Interviewer: The target is a thioesterase-like superfamily protein from Kurthia: MNRLDFLLEQGIKASPSESLLNVTFKEANKGQSICHWHITPEQLNGNGTVLGGFITAAADIGMAYALLSVVKPDIAFTSISIQSTYHRPGTVGEAEIRTVVKKLGKTIAYVEAEVYQRNRVIATITSSLMLIKAS

The starting binder is this nanobody: EVQLVESGGGVVQPGGSLRLSCAASGFTSNILPMYWYRQAAGIERELIARIWRSGNADYVDSVKGRFTISRDNSENTMYLQMNSLRAEDTGLYYCAARVQSGTPGNTKKYWGQGTLVTVSS

Predicted structure:
């Protein structure tokens, strides 16, 4: 049993950030996750494209689900760093967040995400996370 | 009202095959993972296989290589192909599904009624 399975059986609801950003969990297994993201006009910058920071925040949610699918139920985590490269502007509509745990160490995990819109990668994100005991 | 209906159970000889189906209806949101559980007499219900919408699947060791889970998202139906059946596979087989409930990230788990599989010579 991984921590994702544990949390799902507890009936844990979506976090406020998932609700705020309109990010929907779809699946996570073996260190990979898929989330869908409904981008709305309220998420745009002044030039009519998605604010880059929101892309990073949406990917951060997907990264959490991927990591939850490989840690034991008593292991939580917190981000140490997150780095984003924005390749293409995001626009209103549906996007997909695909995340992979690339390294799961004893105390540090490394995770990568790609954000897709209209079959193109609009951003790539990396993160290092510290593993800690859940209280 | 969400409903899961299993079918395809029956009596089969050792070494034989059966294909179980689970039809899901009455939902307004996406079905996330779907599951097969098994309950033999005197034992707690055990998870034997899980499948996500993408087709990614997991199995317990006792059924790996013999059972194959699959799903048809357009029909909201899940299947369990059971090959090389053994006497210890005898039991009630339950379908379960986790369905999104209203707001993003909220889910509920629903259960079918079970279908009986008997493996005997």
């Amino acid at each position: 049993m991984n921590r994702l399975d544990f949390l799902l059986e507890q009936g844990i609801k979506a976090s406020p950030s998932e609700s705020l950003l309109n990010v929907t969990f779809k699946e996570a297994n073996k260190g990979q996750s898929i989330c869908h993201w409904h981008i709305t006009p309220e998420q745009l910058n002044g030039n009519g494209t998605v604010l880059g920071g929101f892309i990073t925040a949406a990917a951060d949610i997907g990264m959490a689900y991927a990591l939850l699918s490989v840690v034991k139920p008593d292991i939580a985590f917190t981000s140490i760093s997150i780095q984003s490269t924005y390749h293409r502007p995001g626009t209103v509509g549906e996007a997909e967040i695909r995340t992979v745990v690339k390294k799961l160490g004893k105390t540090i995990a490394y995770v990568e995400a790609e954000v897709y819109q209209r079959n193109r990668v609009i951003a790539t994100i990396t993160s290092s996370l510290m593993l800690i005991k859940a209280s | 009202e969400v409903q899961l209906v299993e079918s395809g159970g029956g009596v089969v000889q050792p070494g034989g095959s059966l294909r179980l189906s689970c039809a899901a209806s009455g939902f307004t949101s996406n079905i996330l993972p779907m599951y097969w559980y098994r309950q033999a007499a005197g034992i707690e219900r055990e998870l034997i296989a899980r499948i996500w919408r993408s087709g990614n699947a997991d199995y317990v060791d006792s059924v790996k290589g013999r059972f194959t889970i699959s799903r048809d998202n357009s029909e909201n139906t899940m299947y369990l192909q059971m090959n090389s059946l053994r006497a210890e596979d005898t039991g009630l087989y339950y379908c379960a599904a986790r369905v999104q409930s209203g707001t993003p990230g909220n889910t509920k788990k629903y259960w079918g009624q079970g279908t009986l599989v008997t493996v005997s010579s």

How does it sit?

Designer: Every structure and binding outcome here is computed, not measured. Numbering runs sequentially along each chain, without an antibody scheme. The binder's CDR2 lies against a target strand, with W52 resting on the stretch from F25 to N29. Around it, the binder's R50, S54, N56 and D58 make polar contacts with the target's D5, E27, N29 and K30. CDR1 touches the target's K26, while CDR3 reaches L8 and E9 on a helix and K13 and A14 in the following loop.

Interviewer: The first round makes two replacements, N to D at position 30 and W to I at position 52. What happens?

Designer: The binder's N30 only grazes the target's K26, whereas W52 covers F25, E27, A28 and N29. Computed binding goes down sharply, and no reliable pose emerges. Losing the broad ring is a plausible cause, but the two effects cannot be separated. The starting design remains the baseline.

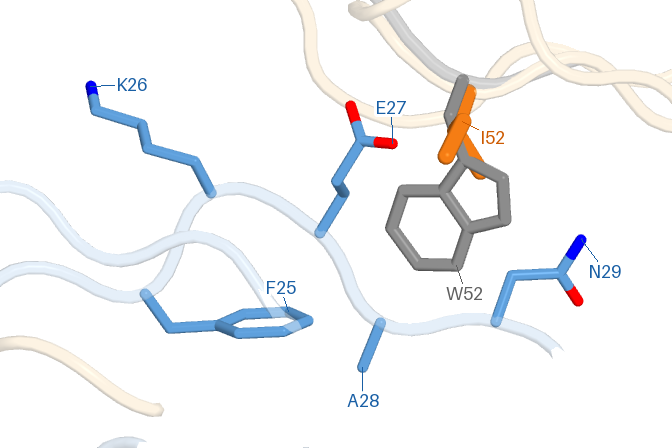
W to I at position 52 is overlaid on the earlier pose, with the old side chain gray, the new one orange and target residues F25 to N29 blue. These views use one predicted model apiece and draw its polar contacts as dashes; the text follows the consensus of the predictions, so the two can differ.

Interviewer: What about S to A at position 54 with K to F at position 109?

Designer: S54 hydrogen-bonds to the target's E27, and K109 forms a salt bridge with its E9. The pair is predicted to be very harmful, leaving the binder's placement uncertain. Each replacement takes a polar partner away from an acidic side chain, so either or both could be responsible.

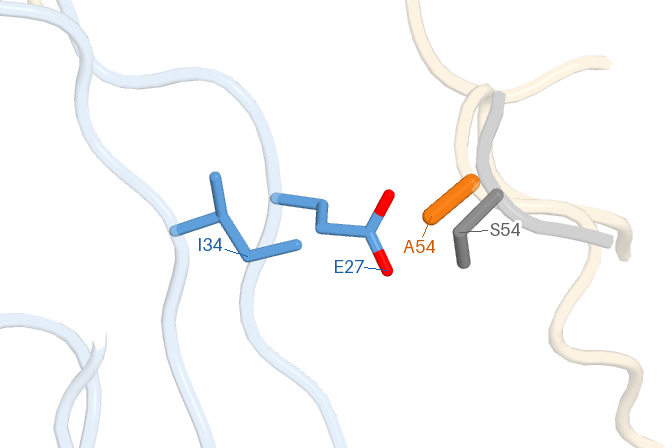
S to A at position 54 is overlaid on the earlier pose beside target E27 and I34.

Interviewer: And P to T at position 104?

Designer: This CDR3 proline brushes the target's A14, V23 and T24. The replacement is predicted to be helpful, and the variant becomes the baseline. Threonine keeps only a faint touch on A14, so the contacts do not explain the gain. Removing proline's backbone constraint may let the loop settle better.

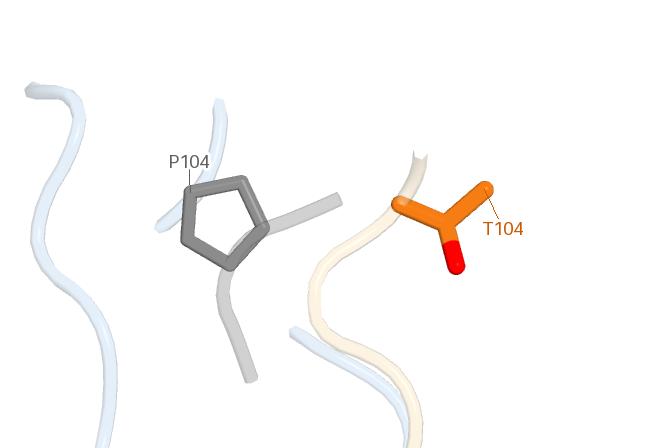
P to T at position 104 is shown with the old binder laid onto the new pose and no target residue near enough to draw.

Interviewer: How does T to V at position 107 fare?

Designer: T107, also in CDR3, has no consistent contact with the target. Computed binding goes down, so threonine stays. Valine skims the target's L8, G11 and I12, and the binder's R98 now leans on E9, but its N106 loses a hydrogen bond to the target's A14 backbone. Exchanging a hydroxyl for a methyl may shift the loop.

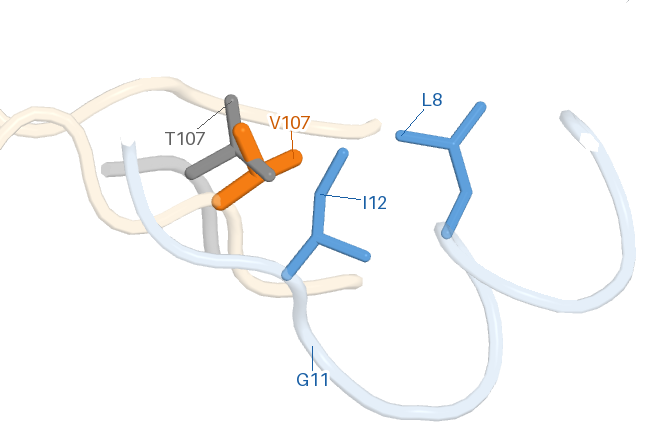
T to V at position 107 is shown with target L8, G11 and I12.

Interviewer: What does R to W at position 98 do?

Designer: In the baseline, R98 of CDR3 lies against the target's L8 and hydrogen-bonds to its backbone. The replacement is predicted to be harmless but brings no gain, and it is not kept. Tryptophan spreads over L8, E9 and G11, perhaps making up for the lost bond with wider packing.

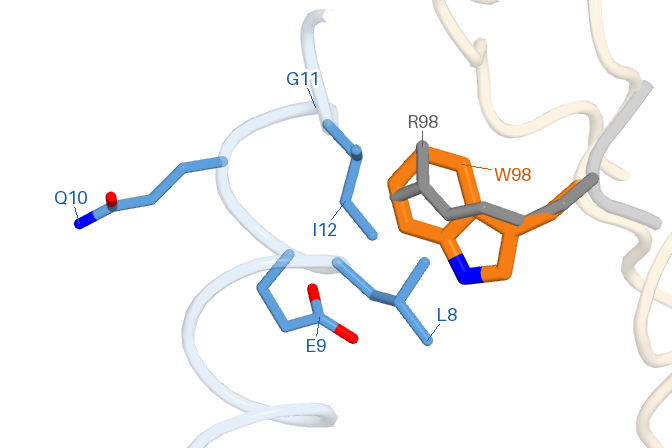
R to W at position 98 is shown with target residues L8 to I12.

Interviewer: And Q to L at position 100?

Designer: Q100 reaches from CDR3 to the target strand, resting on T24 and hydrogen-bonding to K26 and the F25 backbone. The variant is expected to be a much weaker binder, with no dependable pose. Leucine's side chain cannot form hydrogen bonds, which suggests that the amide matters.

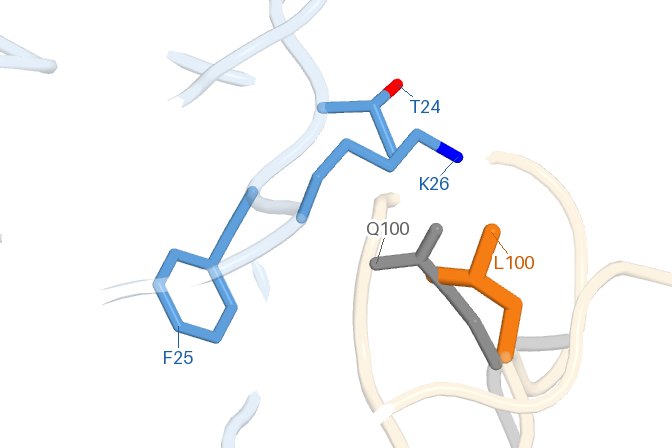
Q to L at position 100 is overlaid on the earlier pose beside target T24, F25 and K26.

Interviewer: What comes of N to Q at position 30?

Designer: N30, in CDR1, just reaches the target's K26. Computed binding is essentially unchanged, and the baseline stands. The longer glutamine makes a hydrogen bond to K26, but such a bond may be worth little more than the bonds to water it displaces.

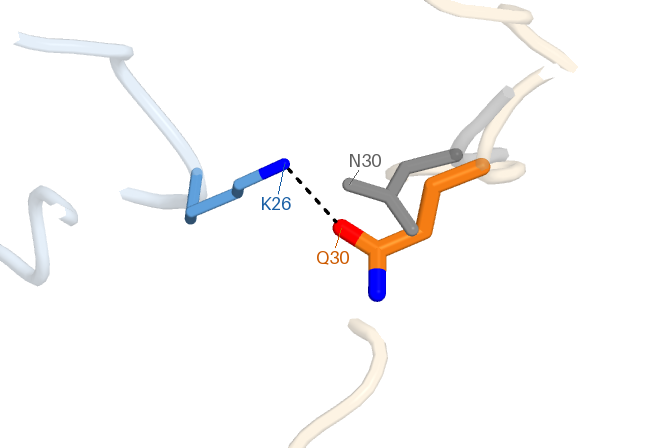
N to Q at position 30 is shown with target K26.

Interviewer: How about S to E at position 54?

Designer: The serine bonds to the target's E27 through both backbone and side chain. This replacement is predicted to be very harmful, and the complex cannot be placed with confidence. Glutamate probably crowds the site and sets one negative charge against another.

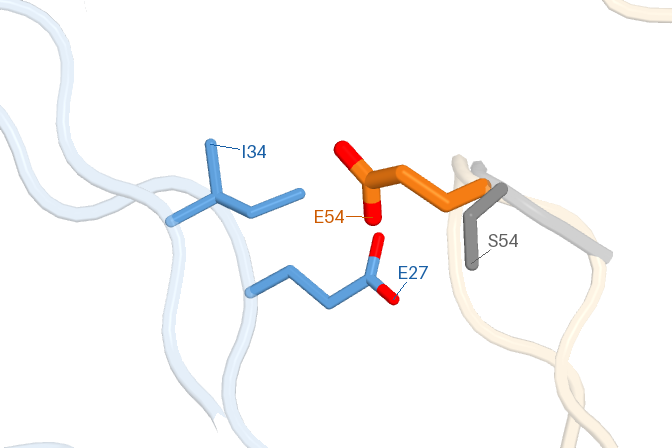
S to E at position 54 is overlaid on the earlier pose beside target E27 and I34.

Interviewer: And A to S at position 57?

Designer: A57, in CDR2, lightly touches the target's K30. Computed binding holds about level, so alanine stays. The serine hydrogen-bonds to K30, but through its backbone, so the added hydroxyl seems to contribute little.

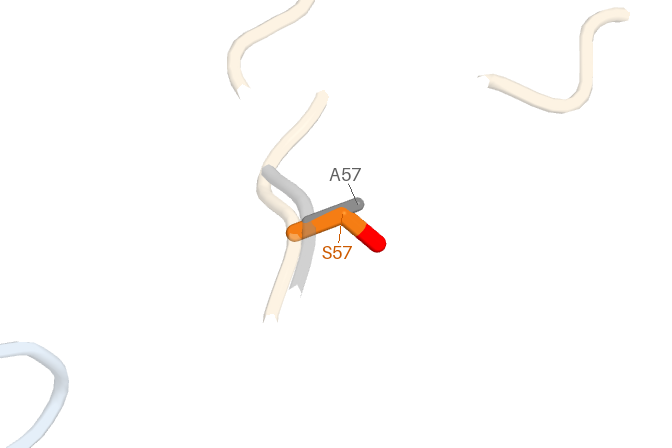
A to S at position 57 is shown with no target residue near enough to draw.

Interviewer: The next round takes R to Y at position 50. What follows?

Designer: R50 forms a salt bridge with D5 on the target helix and a hydrogen bond with N29 on the strand. Computed binding goes down steeply, with no trustworthy pose. Tyrosine can hydrogen-bond, but it lacks the positive charge, and its rigid ring may fit poorly.

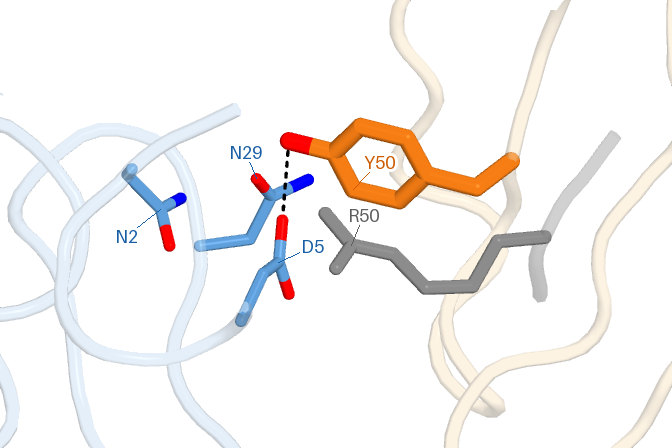
R to Y at position 50 is shown with target N2, D5 and N29.

Interviewer: And R to Q at position 50?

Designer: The same links to the target's D5 and N29 are involved. This variant is also expected to be a far weaker binder, its placement unresolved. Glutamine is flexible and polar, yet shorter and neutral. Together, these rounds suggest that the site needs arginine's charge and reach.

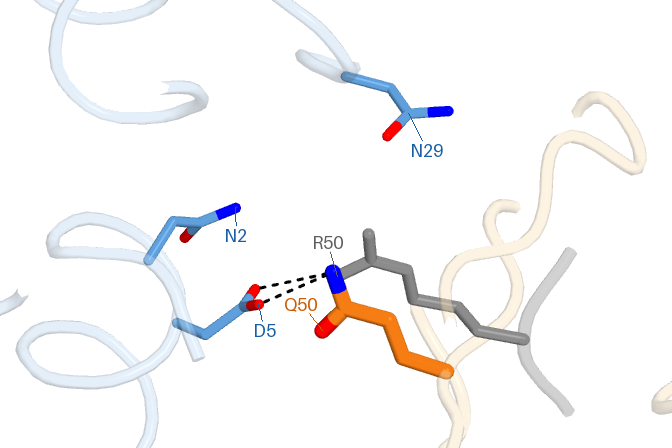
R to Q at position 50 is shown with target N2, D5 and N29.

Interviewer: What about W to F at position 52?

Designer: The tryptophan lies across the target's F25 and E27 to N29. Its replacement is predicted to be very harmful and gives no convincing pose. Phenylalanine is still aromatic, but its single ring probably covers too little of the strand.

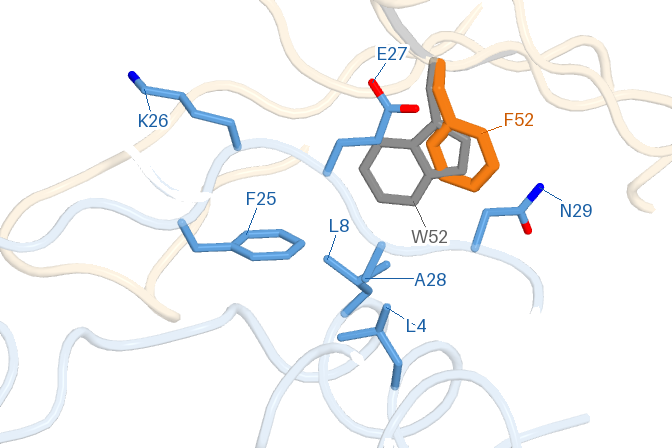
W to F at position 52 is overlaid on the earlier pose with target L4, L8 and F25 to N29.

Interviewer: And W to Y at position 52?

Designer: Starting from the same tryptophan contacts along the strand, computed binding again goes down sharply, and the pose is uncertain. Adding a hydroxyl to a single ring apparently cannot substitute for the size and shape of tryptophan's two fused rings. W52 stays.

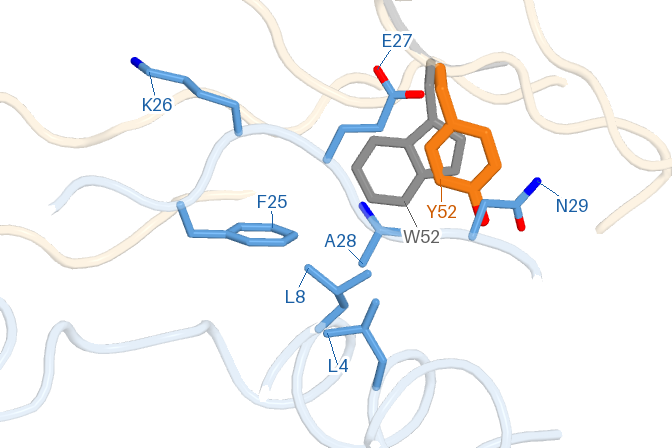
W to Y at position 52 is overlaid on the earlier pose with target L4, L8 and F25 to N29.

Interviewer: What happens with R to L at position 98 plus T to A at position 104?

Designer: R98 rests on the target's L8 and bonds to its backbone, while T104 grazes A14. Computed binding goes up greatly, and both replacements enter the baseline. The new contacts are too sparse to explain it: L98 only brushes L8, and A104 brushes A14 and S19. Smaller nonpolar side chains may help CDR3 seat itself, but neither replacement can be credited alone.

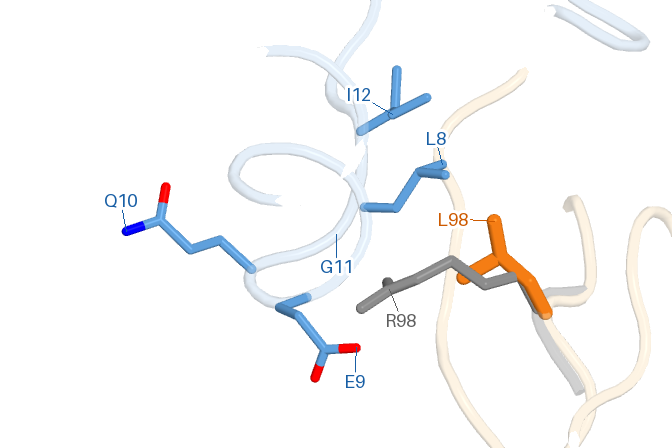
R to L at position 98 is shown with target residues L8 to I12.

Interviewer: And L to I at position 98?

Designer: L98 makes only glancing contact with the target's L8. The variant is expected to be a stronger binder and becomes the baseline. Isoleucine sits against L8, and the binder's T107 and K109 gain packing with the target's I12 and E9, respectively. Branching closer to the backbone may fit the helix better and draw neighboring residues in.

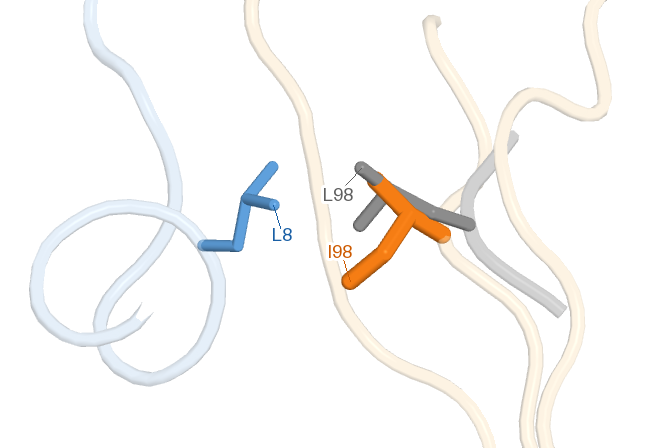
L to I at position 98 is shown with target L8.

Interviewer: Which design ranks best overall?

Designer: That one, which is expected to be a much stronger binder than the start. Its net changes are R to I at position 98 and P to A at position 104: EVQLVESGGGVVQPGGSLRLSCAASGFTSNILPMYWYRQAAGIERELIARIWRSGNADYVDSVKGRFTISRDNSENTMYLQMNSLRAEDTGLYYCAAIVQSGTAGNTKKYWGQGTLVTVSS

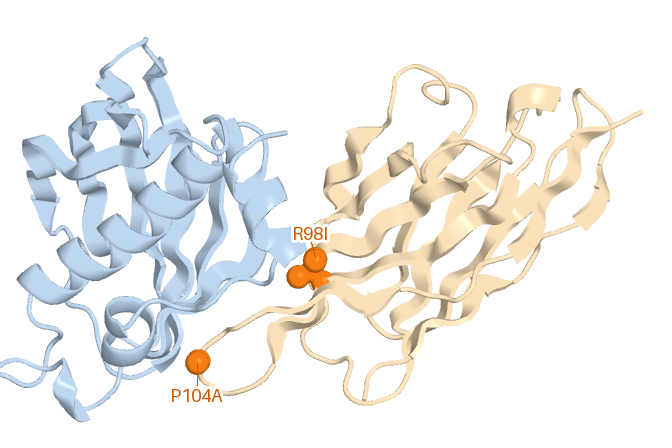
The whole final complex shows the target in pale blue and the binder in pale orange, with side chains that differ from the start as orange spheres.

Interviewer: So what does this target want from a binder?

Designer: The predictions favor a tryptophan at binder position 52, covering the target's L4, F25, E27 and A28, with well-matched polar groups around it. That means arginine at 50 for the target's D5 and N29, a small hydrogen-bonding serine at 54 for E27, and glutamine at 100 for K26 and the F25 backbone. The binder's N56, D58, K109 and framework Y37 add polar contacts in the final model, though no round isolates their value.

In CDR3, the predictions favor isoleucine at 98 against the target's L8, accompanied by alanine at 104, and threonine at 107, which in the final model hydrogen-bonds to the target's I12 backbone. They argue against smaller side chains at 52, even aromatic ones, neutral residues at 50, an acid at 54, and nonpolar stand-ins at 100 or 107. Extra hydrogen bonds from positions 30 and 57 are predicted to add little.